# Nanobody design against a Pseudomonas AraC/XylS-type domain

An arginine near the end of a helix marks this site, with a leucine beside it and acidic loops on either side. The target is an HTH araC/xylS-type domain-containing protein from Pseudomonas syringae group genomosp. 3, and the binder is a nanobody. All structures, and all verdicts on whether a swap helps binding, come from computation rather than measurement.

Target sequence: MTRDGYRDKGIVRAIEWLKLHYDEPLHVAQLAQLSGMASSTLHHNFRKLTGTSPVQYQKSLRLQAARSLMLTERVDVNTAALRVGYESVAQFGREYARRFGAPPSRDIRYARETGGRRD

Starting nanobody, numbered sequentially: EVQLVESGGGLVQPGGSLRLSCAASDYTSIPPIMGWYRQAPGKGREFVAAIRDNGIAIYADSVKGRFTISRDNSKNTVYLQMNSLRAEDTAVYYCAAIRSYSPGWSYWGQGTQVTVSS

Backbone model:
């Protein structure tokens, strides 16, 4: 087993943990411990493998999950934001629009009219 | 089956305060999210506030700075402290809860009337 293969397993564990816990506050020290790395090493290797930071990775998971809740389960914007871990609906709306190109209400209306092609 | 029982509604003058309570009965686990909606006559149900089991809360813009949501997980009770009440806050206030593994609001109370009138 190569040294890179060992480090990749640690980052895979971090990614799997994030996929299950994205709605919780992120504690980088705990994520680093799960990965078998120091925090600075975690950031470096996570970015190397995924192209982004753990915080930004979590944000992407949250926004994608919120869109699914609103589109498929017809959850209102406020509930979706809280469900995925946002503390501010205003912040949720801004980050959502940056990710999907439109505010939540407009994006969901457009996606329903066009069958959800925007992703 | 979880039942939600609201209390604390009533008639109050503008600028006054009320505290709503909602107790969840018959629960084996803490609902991850509890919240409040309101419905004025002839209008749709409007989001007011919601709170997670870890205390993180969100508010409608119309109530920010005036209303505070809180919960006591040991009693499975959610509270809404309403200060600086205005005539436009007049509505039936409904408690709601999301159960684990549910995408949306699983349970609704019967509502408690809040009337703000001079």
């Amino acid at each position: 087993m190569t040294r890179d293969g060992y480090r990749d397993k640690g980052i895979v564990r971090a990614i799997e943990w994030l996929k299950l816990h994205y709605d919780e506050p992120l504690h980088v020290a705990q994520l680093a411990q799960l990965s078998g790395m120091a925090s600075s090493t975690l950031h470096h290797n996570f970015r190397k493998l995924t192209g982004t930071s753990p915080v930004q990775y979590q944000k992407s998971l949250r926004l994608q999950a919120a869109r699914s809740l609103m589109l498929t389960e017809r959850v209102d914007v406020n509930t979706a934001a809280l469900r995925v871990g946002y503390e501010s609906v205003a912040q949720f709306g801004r980050e959502y629009a940056r990710r999907f190109g439109a505010p939540p209400s407009r994006d969901i209306r457009y996606a329903r009219e066009t069958g959800g092609r925007r992703d | 089956e979880v039942q939600l029982v609201e209390s604390g509604g009533g008639l109050v003058q503008p600028g006054g305060s009320l505290r709503l309570s909602c107790a969840a009965s018959d629960y084996t686990s803490i609902p991850p999210i509890m919240g409040w909606y309101r419905q004025a006559p002839g209008k749709g149900r409007e989001f007011v506030a919601a709170i997670r089991d870890n205390g993180i809360a969100i508010y409608a813009d119309s109530v920010k700075g005036r209303f505070t949501i809180s919960r006591d997980n040991s009693k499975n009770t959610v509270y809404l402290q309403m200060n600086s009440l205005r005539a436009e806050d007049t509505a039936v206030y409904y408690c709601a809860a999301i159960r684990s593994y549910s995408p949306g609001w699983s349970y609704w109370g019967q509502g408690t009337q809040v009337t703000v009138s001079s």

Initially, the binder's Ile33 (CDR1) rests on target Leu82 and Arg83. CDR2 reaches target Asp23, Leu82 and Glu87, while CDR3 backbone hydrogen-bonds to Arg83. Each step modifies the current lead, the best design so far.

## Step 1: P31L+I56M+G104N

Binder Pro31 (CDR1) has no steady contact, Ile56 (CDR2) packs against target Leu82 and Glu87, and Gly104 (CDR3) grazes target Val75 and Arg83. The triple swap greatly boosts predicted affinity and becomes the current lead. Leu31 stays uninvolved, Met56 lies on target Gly85, and Asn104 hydrogen-bonds to the backbone of target Arg74 and Asp76. That polar anchor plausibly helps, though no swap is isolated here.

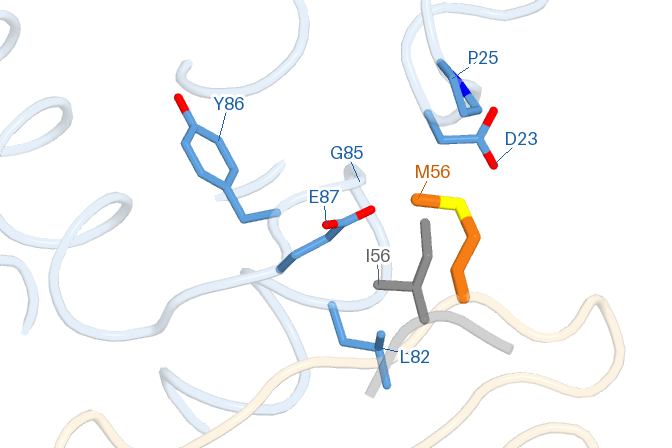
I56M near target Leu82, Gly85 and Glu87, with the old side chain gray, the new one orange and target residues blue. Here and below, any dashes link polar atoms that lie close in one sampled model; the text goes by what most predictions agree on, which may be fewer bonds.

## Step 2: N104D

Binder Asn104 bonds to the backbone of target Arg74 and Asp76. If N104D is made, the nanobody is expected to bind far worse, so asparagine stays. Asp104 only brushes Asp76. Aspartate cannot donate hydrogen bonds as an amide does, and its charge is probably unwelcome beside target Glu73 and Asp76.

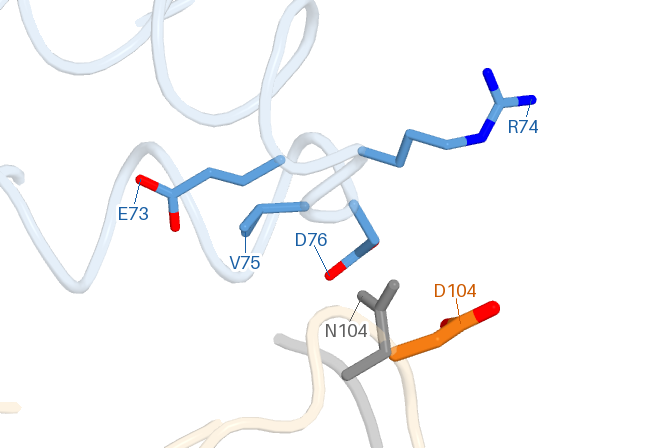
N104D beside target Glu73, Arg74, Val75 and Asp76.

## Step 3: L31P+D53S+N104T

Binder Leu31 and Asp53 (CDR2) lack steady contacts, while Asn104 holds the target loop's backbone. Judged against the current lead, the variant's modelled hold is far looser, and it is dropped. No reliable binding arrangement emerges. Threonine may be too short to replace the amide, although the other swaps could contribute.

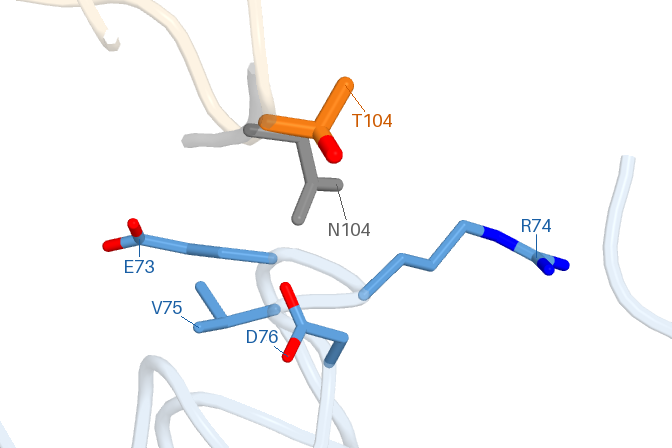
N104T, overlaid on the earlier pose, near target Glu73 through Asp76.

## Step 4: P103I

Binder Pro103 (CDR3) hydrogen-bonds through its backbone to target Arg83. The swap severely compromises predicted affinity and is discarded. The variant cannot be placed confidently on the target. Proline's ring restricts the backbone, so it may hold CDR3 in a shape that presents its carbonyl to the arginine.

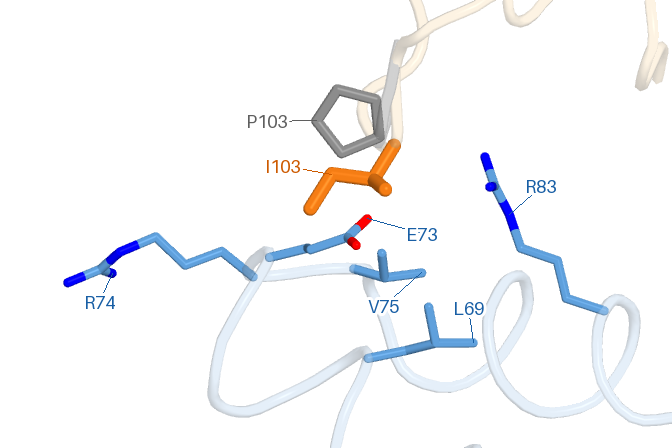
P103I, overlaid on the earlier pose, near target Leu69, Glu73 and Arg83.

## Step 5: I33R+R52L+N104D

Binder Ile33 rests on target Leu82 and Arg83, Arg52 (CDR2) forms a salt bridge with target Asp23, and Asn104 bonds to the Arg74 loop. With these swaps, binding is predicted to be far worse, and the lead stands. The complex is too uncertain to read. N104D already fares badly alone; losing the salt bridge and putting a positive charge near Arg83 may add to the cost.

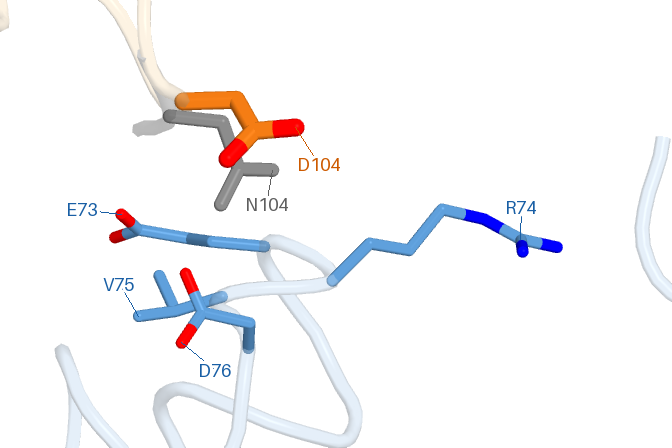
N104D, overlaid on the earlier pose, beside target Glu73 through Asp76.

## Step 6: D53S+M56R+N104G

Binder Asp53 has no steady partner, Met56 covers target Gly85, and Asn104 bonds to target Arg74 and Asp76. The variant's computed grip is much looser than the lead's, so it is set aside. It finds no dependable pose. Glycine removes the amide, a likely cost, while the effects of Ser53 and Arg56 cannot be separated.

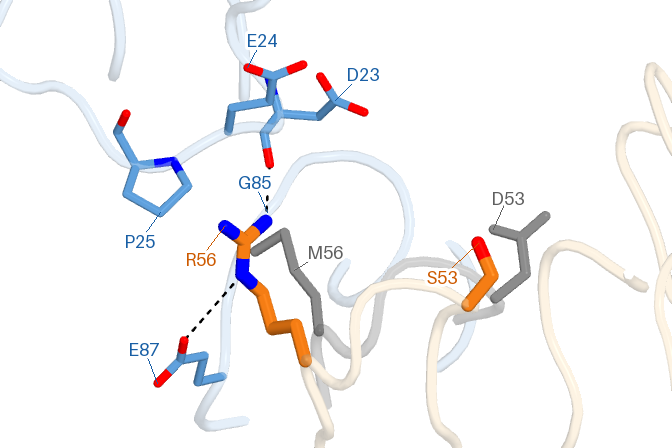
M56R and D53S near target Asp23, Gly85 and Glu87.

## Step 7: I33V+A50V+I58L

Binder Ile33 contacts target Leu82 and Arg83, Ala50 (CDR2) skims Leu82, and Ile58 (CDR2) nestles against target Ala81, Leu82 and Tyr86 through Val89. The swaps sharply reduce predicted affinity and are not kept. No convincing complex forms in the model. All these side chains remain hydrophobic, suggesting that shape matters around Leu82.

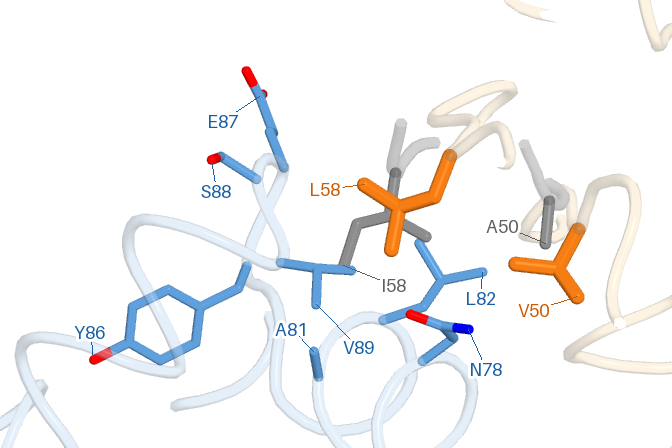
I58L and A50V near target Ala81, Leu82, Glu87 and Val89.

## Step 8: P103R

Binder Pro103 offers its backbone to target Arg83. If it becomes arginine, the nanobody is expected to bind much worse, so proline remains. Arg103 only grazes target Glu73, Val75 and Arg83, gaining no salt bridge and losing the backbone bond. As with isoleucine, the missing ring may be responsible, here perhaps compounded by repulsion from Arg83.

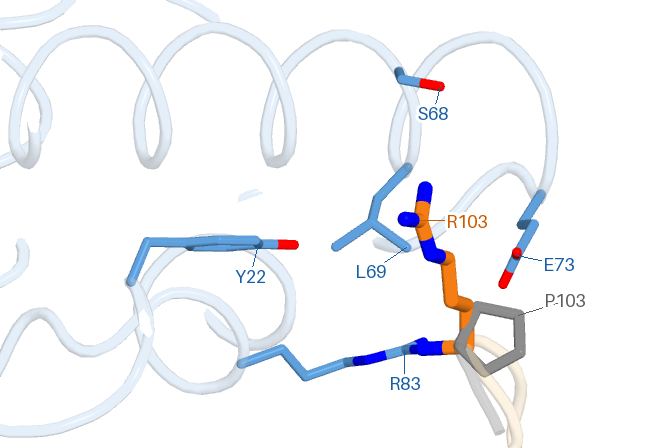
P103R near target Leu69, Glu73 and Arg83, with the old binder overlaid on the new pose.

## Step 9: Y59Q

Binder Tyr59 (CDR2) makes backbone-to-backbone hydrogen bonds with target Glu87 and Val89. Compared with the current lead, the variant's predicted hold is firmer, and it takes over. Gln59 has no steady contact, and binder Asn104 loses its bond to target Arg74. The contacts do not explain the gain.

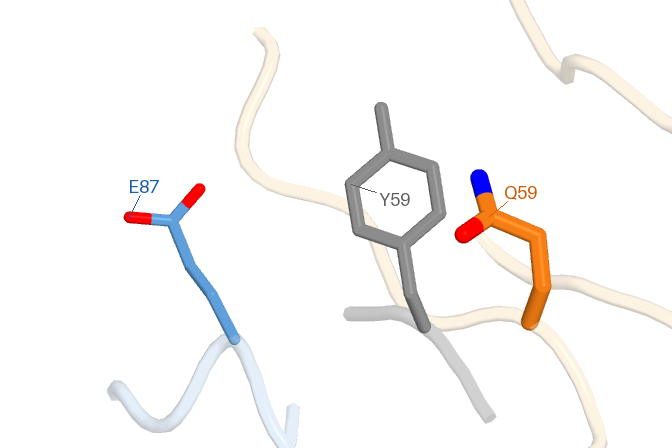
Y59Q near target Glu87.

## Step 10: A57Y+I58F

Binder Ala57 (CDR2) lightly touches target Leu82 and Glu87, while Ile58 packs against those residues, Ala81 and Val89. The pair badly compromises predicted affinity and is dropped. The binder's position becomes uncertain. Adjacent aromatic rings may be too bulky for this patch, though either could be responsible.

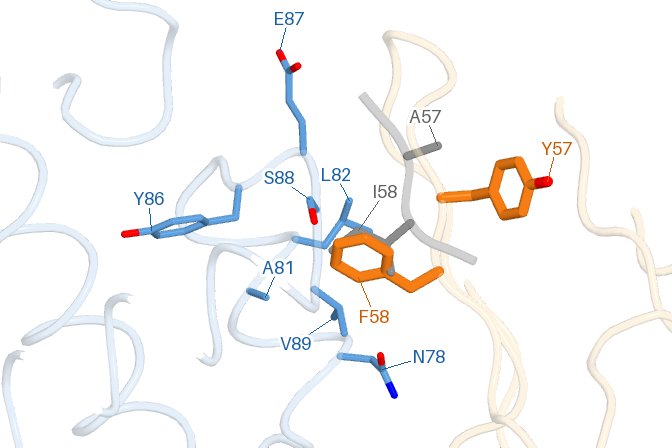
I58F and A57Y near target Ala81, Leu82, Glu87 and Val89.

## Step 11: R52H+M56W

Binder Arg52 pairs with target Asp23 and bonds to the backbone of Asp23, Leu82 and Arg83; Met56 lies across target Gly85 and Glu87. With both swaps, modelled binding is far worse, leaving the lead unchanged. No trustworthy pose results. Histidine is shorter than arginine and mostly neutral, so it probably cannot sustain that network, and tryptophan may crowd the loop.

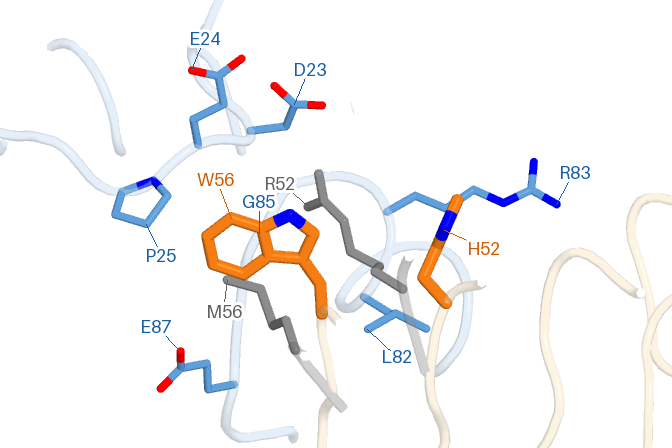
R52H and M56W near target Asp23, Leu82, Arg83 and Gly85.

## Step 12: A57H+W105Y

Binder Ala57 skims target Leu82 and Glu87, and Trp105 (CDR3) rests on target Thr79. Against the current lead, the variant's computed hold is firmer, and both swaps carry forward. His57 remains peripheral, while Tyr105 keeps the packing and adds a hydrogen bond to Thr79. A ring bearing a hydroxyl plausibly suits threonine's mixed polar and nonpolar surface, but His57 may also contribute.

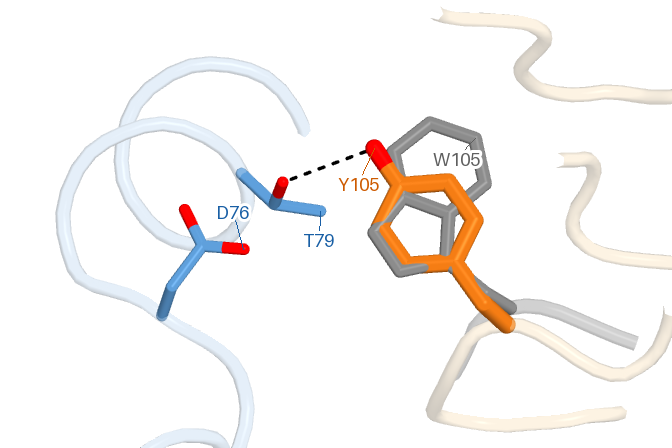
W105Y beside target Asp76 and Thr79.

## Step 13: M56I+H57A

Binder Met56 spans target Gly85 and Glu87, and His57 brushes target Leu82 and Glu87. Restoring the starting residues lowers predicted affinity, so the lead stays. Ile56 keeps Glu87 but loses Gly85, Ala57 is still marginal, and binder Ile33 gains packing on Leu82. Methionine's reach may help, although the loss could equally come from removing histidine.

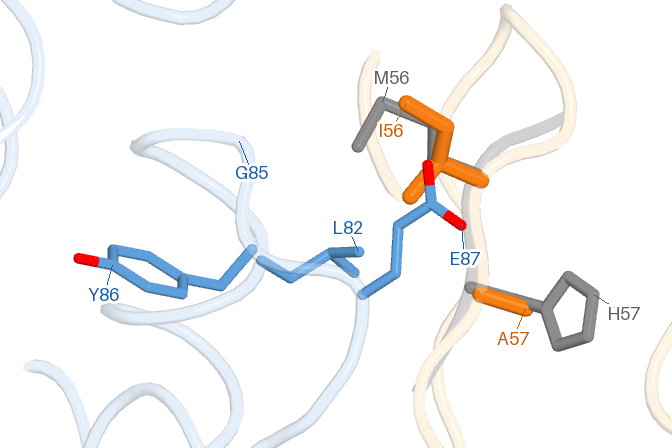
M56I and H57A near target Leu82, Gly85 and Glu87.

## Step 14: M56I+N104L

Binder Met56 covers target Gly85 and Glu87; Asn104 now bonds to the backbone of target Glu73 and Arg74 and packs against Val75. If both are swapped, binding is expected to be far worse, and the variant is rejected. Ile56 retains only Glu87, and Leu104 only Val75. Binder Ile58 also loses target Ala81, and Pro103 its bond to Arg83. The drop exceeds that in step 13, which also has M56I, suggesting that packing cannot replace the amide's hydrogen bonds.

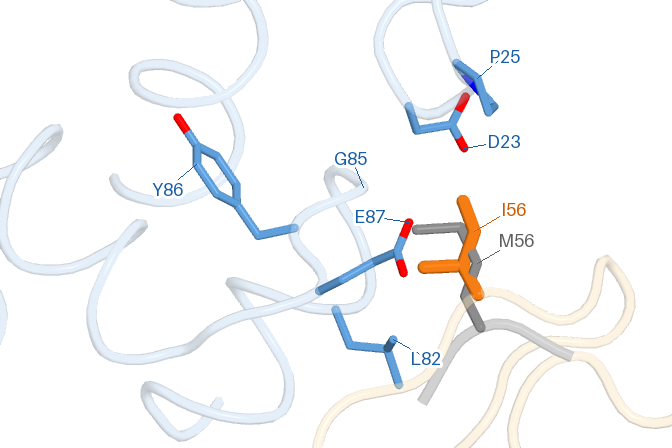
M56I near target Leu82, Gly85 and Glu87.

## Step 15: I51L+I58F+P103G

Binder Ile51 (CDR2) grazes target Leu82, Ile58 occupies the patch from Ala81 to Val89, and Pro103 contacts target Glu73 and Arg83. The variant's predicted grip is far looser than the lead's, and it goes no further. Its placement is unreliable. Glycine may loosen CDR3 and phenylalanine may fit poorly, but neither effect is isolated.

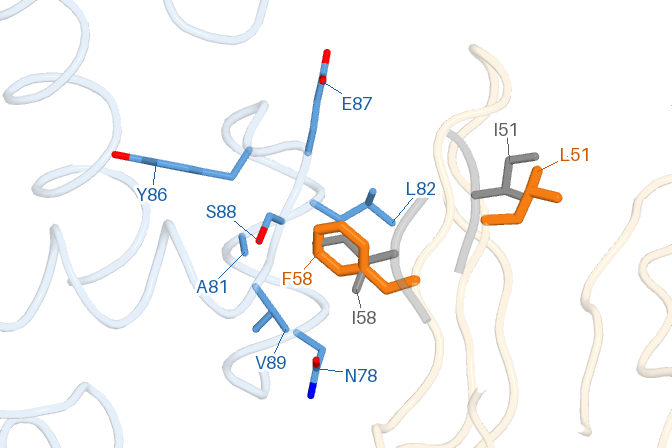
I58F and I51L near target Ala81, Leu82 and Val89.

## Step 16: M56L+N104G

Binder Met56 rests on target Gly85 and Glu87, and Asn104 engages target Glu73 through Val75. The swaps greatly weaken predicted affinity and are not retained. Leu56 keeps methionine's contacts and adds target Leu82, which binder Ile33 also gains, but Gly104 merely brushes target Arg83. The extra packing apparently cannot make up for the missing amide.

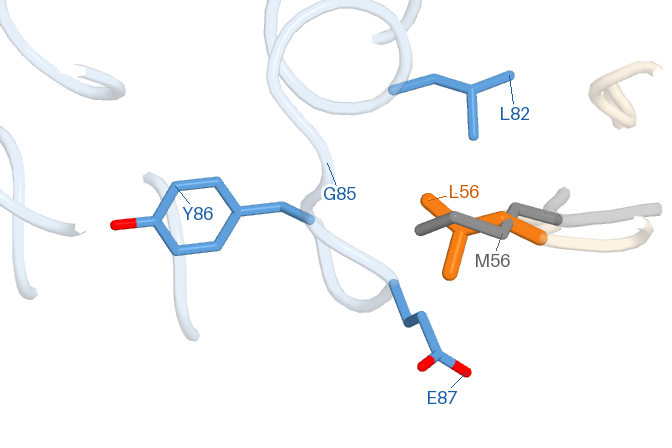
M56L near target Leu82, Gly85 and Glu87.

## Step 17: R52G+S102G

Binder Arg52 links target Asp23, Leu82 and Arg83, while Ser102 (CDR3) bonds to Arg83 through its backbone. With glycine at both positions, the nanobody is predicted to bind much worse, so the lead holds. No credible pose is found. Losing arginine's network is the likelier cause, since glycine could still make the backbone bond at 102, though added flexibility may matter.

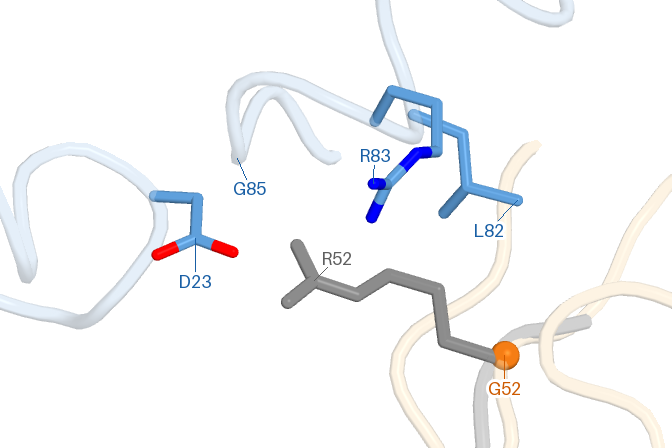
R52G near target Asp23, Leu82 and Arg83.

## Step 18: I33L+P103L

Binder Ile33 packs against target Arg83, and Pro103 bonds to Arg83 while resting on target Glu73. Beside the current lead, the variant's modelled hold is far looser, and it is dropped. Leu33 adds target Leu82; Leu103 keeps the backbone bond but loses Glu73. Proline's rigidity and fit may therefore matter beyond that bond, though Leu33 could share the cost.

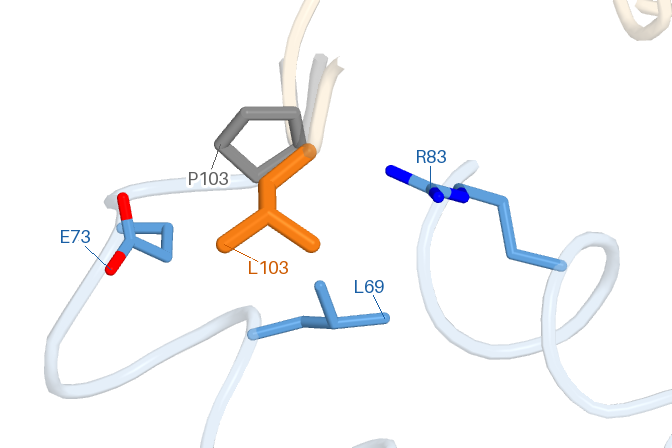
P103L near target Leu69, Glu73 and Arg83.

## The resulting design

The best design comes from step 12 and carries P31L+I56M+A57H+Y59Q+G104N+W105Y. It is predicted to bind far better than the start, with a confidently modelled interface.

Final sequence: EVQLVESGGGLVQPGGSLRLSCAASDYTSILPIMGWYRQAPGKGREFVAAIRDNGMHIQADSVKGRFTISRDNSKNTVYLQMNSLRAEDTAVYYCAAIRSYSPNYSYWGQGTQVTVSS

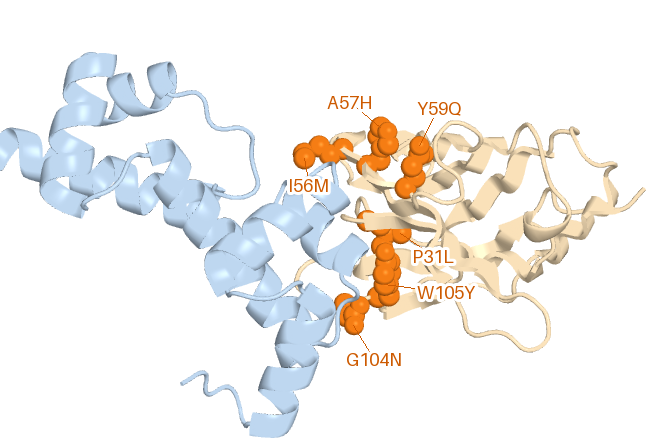
The final complex, with the target pale blue, the binder pale orange and side chains changed from the start as orange spheres.

## What this target wants

In CDR3, the predictions favor Pro103, which joins Ser102 in offering backbone to target Arg83, and a neutral amide at 104 for the target backbone around Arg74. Both positions are supported by single swaps.

Combined swaps suggest keeping binder Arg52 for target Asp23, and compact, branched isoleucines at 33 and 58 around target Leu82 and Arg83. The favored design also has flexible Met56 over target Gly85 and aromatic Tyr105 on Thr79. Glutamine is preferred to tyrosine at binder position 59, for unclear reasons. Framework Tyr37 bonds to target Asp76 and Thr79, and Phe47 rests on target Asn78, but neither is tested.

The predictions argue against replacing binder Pro103, putting an acid or a residue without the amide at 104, shortening Arg52, or bringing an aromatic ring to 58.